# A minibinder against the protein-export chaperone SecB

A methionine in a helix near the C-terminus of SecB, a protein-export chaperone from Lachnospiraceae, is the most distinctive residue of this site, with several strands of the starting minibinder converging on its side chain.

Target sequence: MDCVLKLNALVFDDITFKRLGMHSDNELEISFSVSIGTNIADQDIKKVSVKVLGEKREEYSFEIQASGFFSFEGNAEDSIIQQNAVAIVMPYIRSEVSLLTAQPGVEPVVIPPLNIAEMMSDNKR

Starting design: GESDEWATQRFTFRLRLFPEPDGKIKIIVEVWYEGDDEPRTFTYIFDEDTDELERIEVEEERRF

That residue is Met119. Nearby, the binder's first strand pairs with the target strand running from Leu28 to Thr38, extending its sheet. Every structure and binding outcome here comes from computation, with no experimental measurement. Each candidate is made from, and compared with, the working design, meaning the best one so far. Mutations always refer to the binder.

## R40K

R40K leaves predicted binding essentially unchanged and is not kept. Binder Arg40 only grazes target Glu118, Ser121 and Asn123, and lysine grazes just Asn123, so exchanging these positive side chains probably disturbs little.

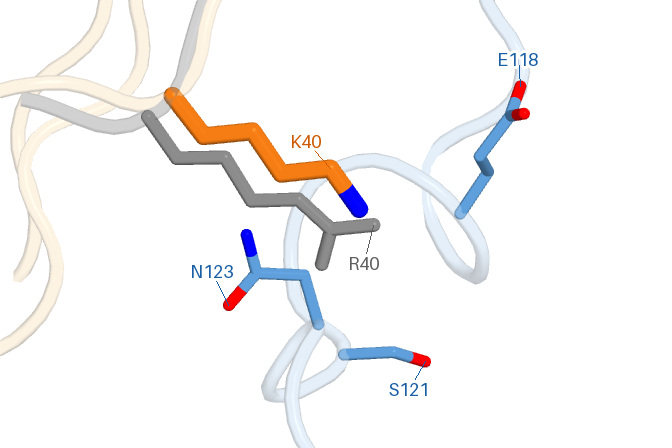
R40K beside target Glu118, Ser121 and Asn123, with the old side chain gray, the new one orange and target residues blue. Throughout, dashed lines are the polar contacts of just the one model drawn; the description keeps to bonds found in a majority of the models.

## R10D

With R10D, predicted binding is stronger, and the mutation enters the working design. Arginine rests against target Ser35, whereas aspartate hydrogen-bonds to it. A short carboxylate suits a serine hydroxyl, which may explain the gain, although binder Phe11 also shifts from target Ile36 and Val86 toward Met119.

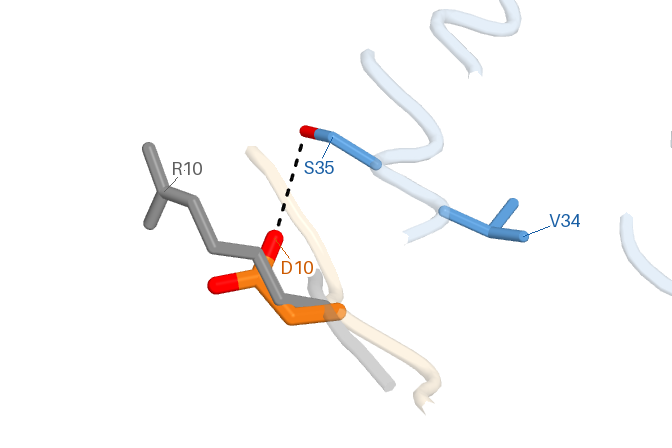
R10D with target Val34 and Ser35.

## A7V + F13N

A7V + F13N is predicted to be severely damaging and is discarded. No reliable bound arrangement emerges. Binder Phe13 normally lies against target Phe32, Met90 and Met119, a hydrophobic patch ill suited to asparagine. That is the likelier cause, but A7V also alters a strand-pairing residue.

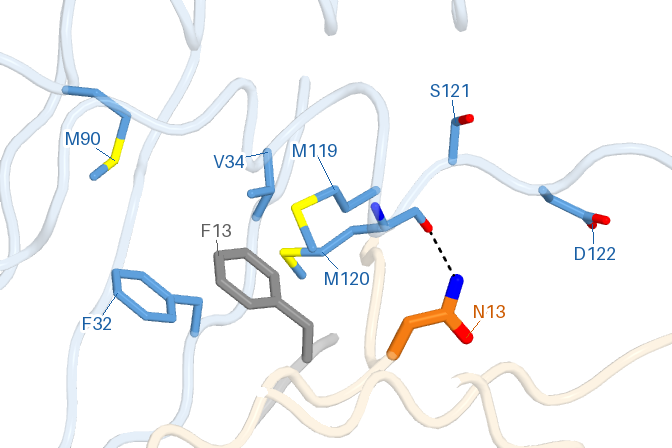
F13N with target Phe32, Val34, Met90 and Met119.

## E5A + L15M

The E5A + L15M candidate is predicted to bind worse and is dropped. Binder Ala5 retains the contacts with target Ile40, and binder Met15 those with target Ile30, Phe32, Ile111 and Leu114. These unchanged partners do not explain the decline.

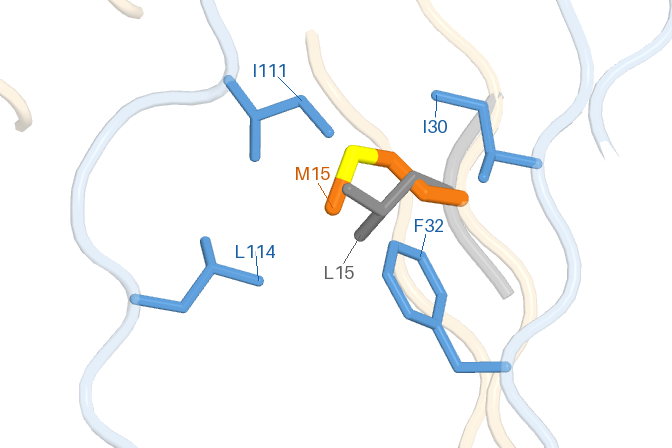
L15M with target Ile30, Phe32, Ile111 and Leu114.

## Q9T + D10A + L53A

Predicted binding is much weaker with Q9T + D10A + L53A, which is set aside. Binder Thr9 preserves the backbone bond to target Ile36, but alanine at position 10 cannot hydrogen-bond to target Ser35 through its side chain. At position 53, alanine barely reaches target Pro112, which leucine covers. Either loss could matter.

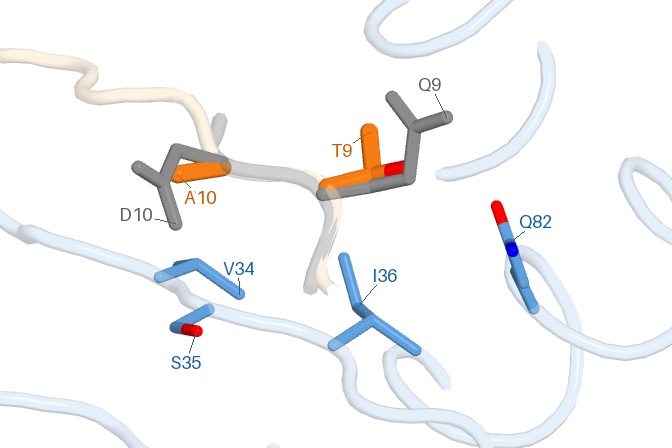
Q9T and D10A with target Val34, Ser35, Ile36 and Gln82.

## E5L + A7E + I27M

E5L + A7E + I27M is predicted to be tolerated, without displacing the working design. Binder positions 5 and 7 still bond to target Ile40 and Thr38 through the backbone, which can accommodate varied side chains. Binder Met27 keeps target Pro112 and adds Leu114, with no net benefit.

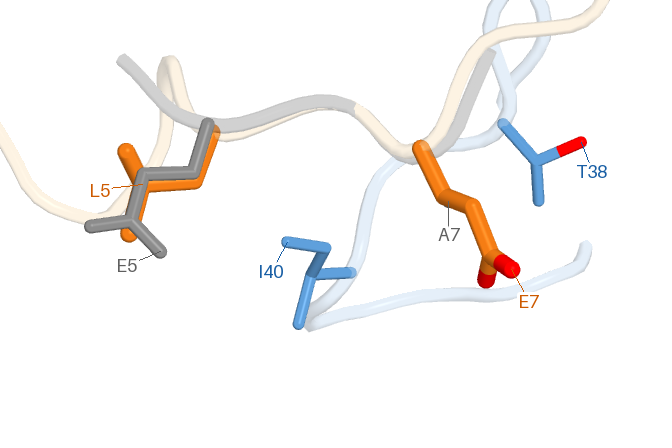
E5L and A7E with target Thr38 and Ile40.

## R16Q

R16Q alone makes predicted binding far weaker and is rejected. Binder Arg16 forms a salt bridge with target Glu27, while neutral glutamine only brushes target Glu27, Leu28 and Glu29. This acidic end of the site appears to need a positive partner.

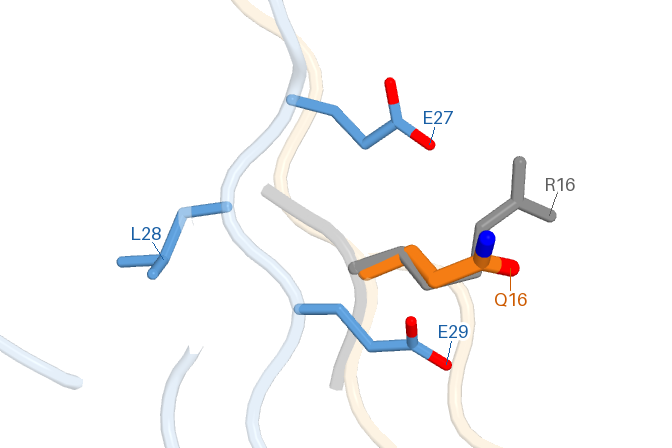
R16Q with target Glu27, Leu28 and Glu29.

## E5G + T12F

E5G + T12F is predicted to be advantageous, and both mutations carry forward. Binder Gly5 gives up side-chain contact with target Ile40 but holds the backbone bond. At position 12, threonine hardly meets the target, whereas phenylalanine lies across its Ser31, Phe32 and Ser33. The added coverage plausibly helps, though neither mutation is tested alone.

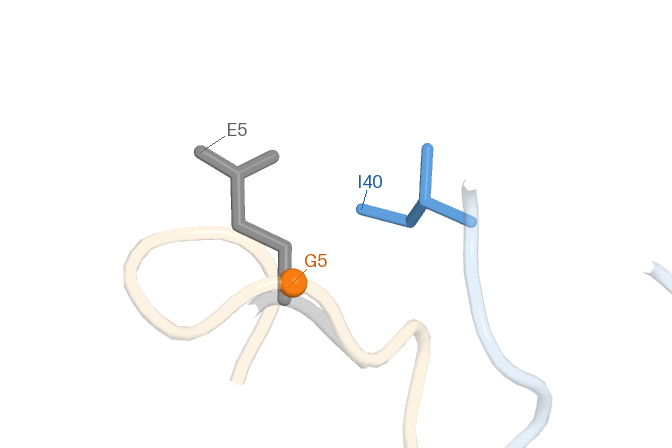
E5G with target Ile40.

## Q9L + V31F

Predicted binding stays level with Q9L + V31F, so the working design stands. Binder Leu9 loses glutamine's hydrogen bond to target Gln82. Binder Phe31 settles against target Met119 and Met120, where valine barely reaches Met119, but the binder's Phe12 loses some packing. Gains and losses may cancel.

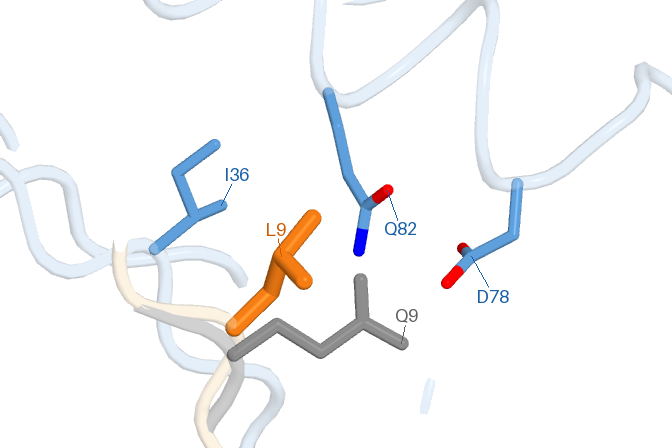
Q9L with target Ile36, Asp78 and Gln82.

## R14E + L15V + Y33S

R14E + L15V + Y33S is predicted to bind far worse and is abandoned. Binder Glu14 loses packing on target Ser31 and brings negative charge near an acidic stretch. Binder Val15 falls short of target Phe32, Ile111 and Leu114, and binder Ser33 loses tyrosine's hold on target Met119 and Asp122. The backbone bond from binder Leu17 to target Leu28 also disappears, leaving several possible causes.

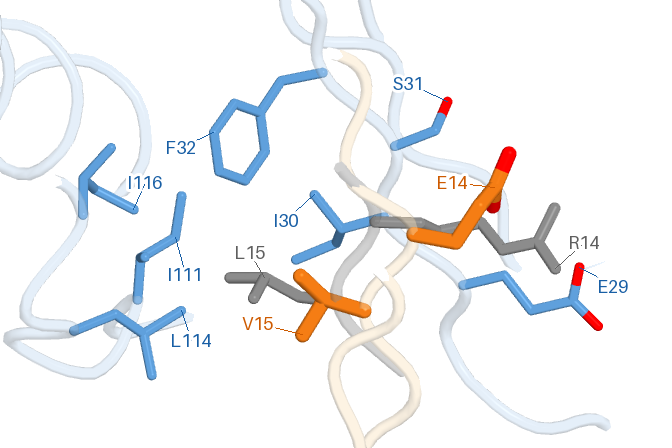
L15V and R14E with target Glu29, Ser31, Phe32, Ile111 and Leu114.

## T8V + V31F + F42Y

For T8V + V31F + F42Y, predicted binding is stronger, and all three join the working design. Binder position 8 remains marginal, while Phe31 covers target Met119, Met120 and Asn123. At position 42, phenylalanine has no stable contact, but tyrosine lies against target Met119 and hydrogen-bonds to Asp122 and Asn123. A ring tipped with a hydroxyl suits this mixed surface. Since V31F brings no gain alongside Q9L, tyrosine may be important, but its effect is not isolated.

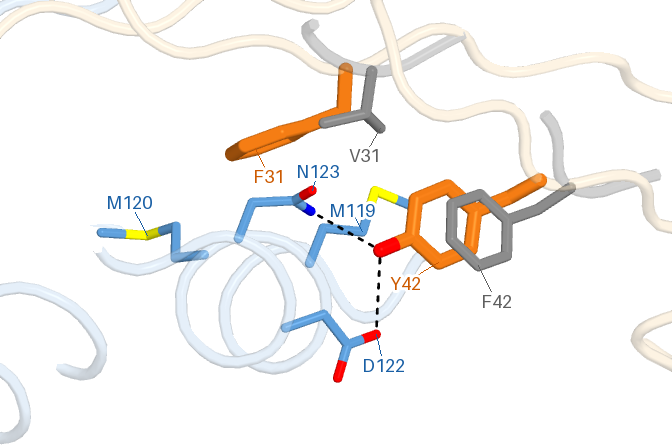
V31F and F42Y with target Met119, Met120, Asp122 and Asn123.

## W6V

W6V is predicted to be damaging and is not adopted. The binder's tryptophan spans target Gly37 to Asn39 and Ile45 to Lys47, while valine touches only Ile40. Backbone bonds to target Ile40 and Thr38 vanish too, suggesting that the broad ring holds this end of the strand in place.

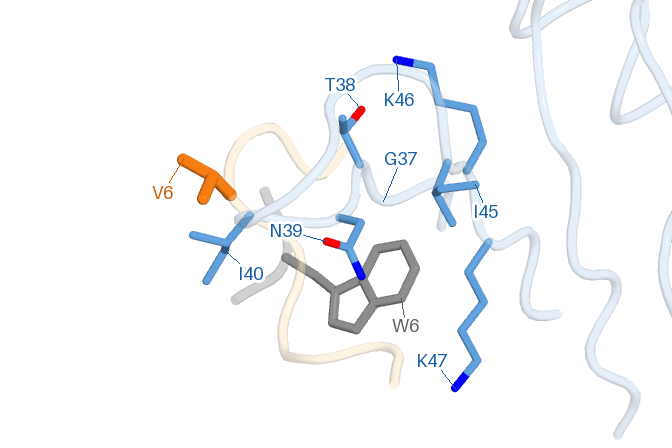
W6V with target Gly37 to Ile40 and Ile45 to Lys47.

## F31M + Y44T

F31M + Y44T weakens predicted binding sharply and goes no further. Binder Met31 loses target Met120, despite gaining a hydrogen bond to Asn123. Threonine at position 44 loses tyrosine's packing on target Leu114 and Met119. Removing both rings probably leaves this hydrophobic surface poorly covered.

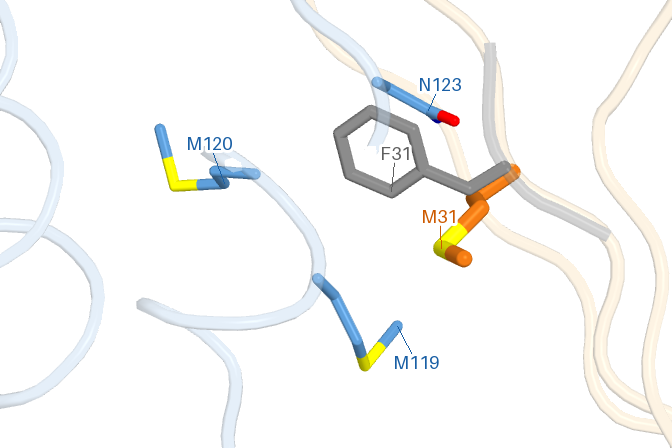
F31M with target Met119, Met120 and Asn123.

## R14F + Y33E + R40Q

The R14F + Y33E + R40Q candidate is predicted to bind much worse and is discarded. Binder Phe14 touches target Glu29 and Ser31 but lacks arginine's complementary charge. Binder Glu33 and Gln40 both hydrogen-bond to target Asn123, yet tyrosine's packing and backbone bond at target Met120 are gone. The new polar contacts apparently cannot compensate.

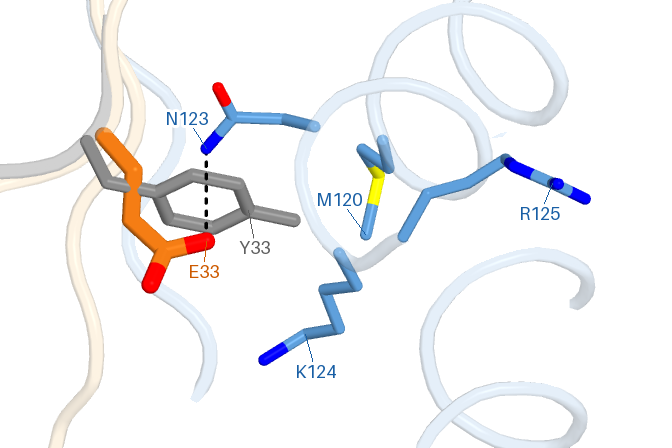
Y33E with target Met120, Asn123, Lys124 and Arg125.

## Q9L + L15I + E60R

Q9L + L15I + E60R is predicted to be neutral and is not retained. Binder Leu9 preserves strand pairing, and position 60 has no stable target contact. Binder Ile15 loses target Ile111 but still reaches Phe32 and Leu114, which seems sufficient.

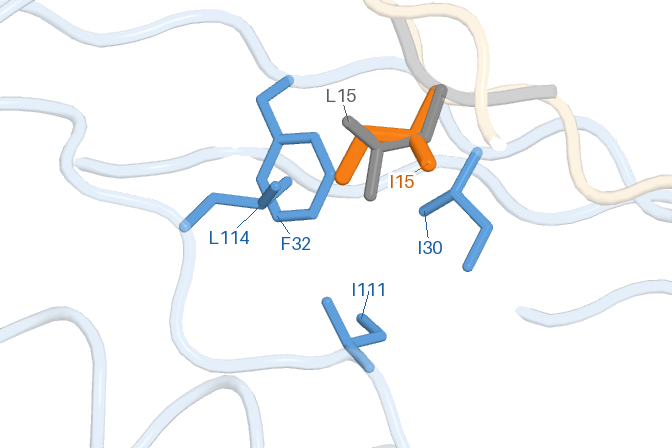
L15I with target Ile30, Phe32, Ile111 and Leu114.

## Q9L + R40T + F64Q

Predicted binding scarcely moves with Q9L + R40T + F64Q, and the working design stays. Binder Leu9 again bonds to the backbone of target Ile36, and Thr40 replaces packing on target Asn123 with a hydrogen bond, apparently an even trade. Binder position 64 makes no lasting contact.

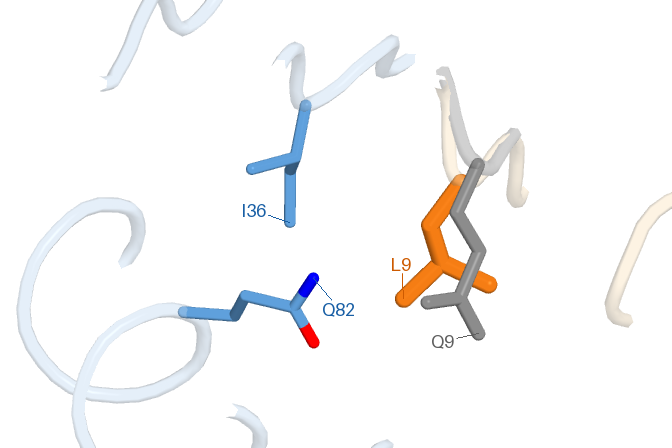
Q9L with target Ile36 and Gln82.

## Q9L + F18I

Q9L + F18I is predicted to be tolerated but is not carried forward. Strand pairing at binder position 9 persists, and isoleucine at 18 rests on target Glu27 as phenylalanine does, so a ring seems unnecessary there.

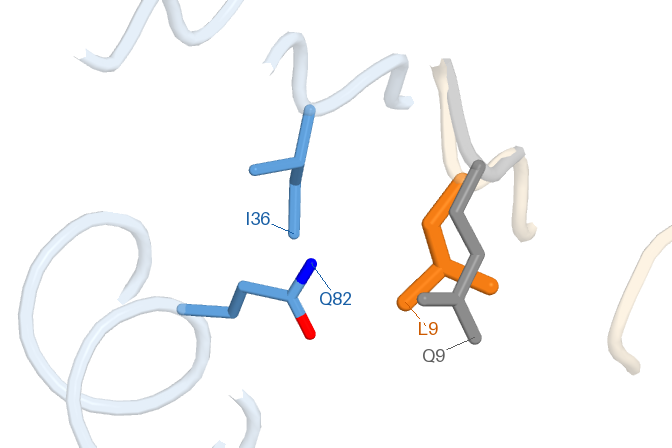
Q9L beside target Ile36 and Gln82.

## L15I + D37P + R40T

L15I + D37P + R40T is predicted to bind about equally well and is not kept. Binder Ile15 retains target Phe32 and Leu114, Thr40 hydrogen-bonds to target Asn123, and Pro37 occupies a loop without stable target contact. Binder Leu17 loses its backbone bond to target Leu28, at no evident net cost.

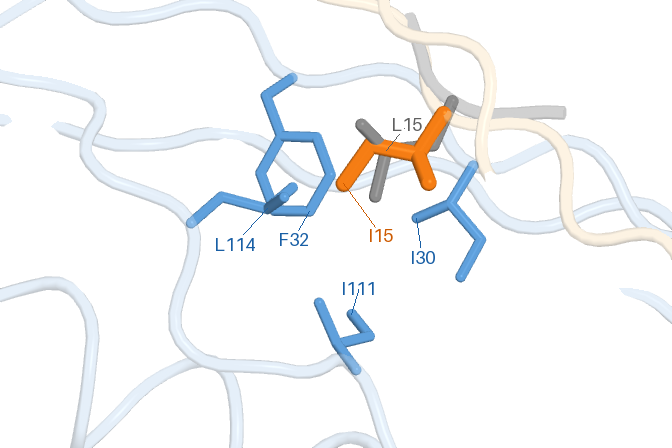
L15I beside target Ile30, Phe32, Ile111 and Leu114.

## The resulting design

The best design carries E5G + T8V + R10D + T12F + V31F + F42Y. It is predicted to bind far better than the start, with a confidently modelled interface.

Final design: GESDGWAVQDFFFRLRLFPEPDGKIKIIVEFWYEGDDEPRTYTYIFDEDTDELERIEVEEERRF

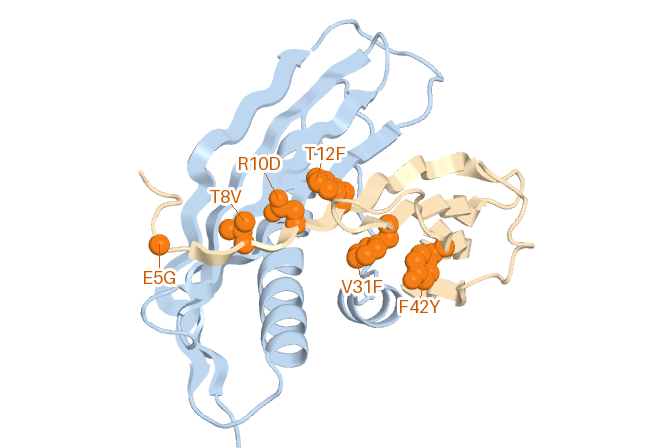
The final complex, with the target pale blue, the binder pale orange and side chains that differ from the start as orange spheres.

## What SecB wants from a binder

The predictions favor a strand paired along target Leu28 to Thr38. Single mutations give the clearest guidance on its side chains: a broad tryptophan at binder position 6, aspartate at 10 facing target Ser35, and arginine at 16 near target Glu27 and Glu29. In the final model, that arginine packs on Glu29 instead of bridging to Glu27.

Combined mutations and modelled contacts favor phenylalanine at binder positions 11, 12 and 13, with leucine or isoleucine at 15 against target Phe32 and Leu114. They also favor aromatic cover from target Leu114 to Asn123, supplied by binder Phe31, Tyr33, Tyr42 and Tyr44, and the binder's Leu53 against target Pro112. Binder positions 9, 18 and 40 accept some variation.

The predictions argue against shrinking binder Trp6 or neutralizing Arg16 and, less directly, against replacing Arg14 or putting small or polar residues in place of the large hydrophobic side chains.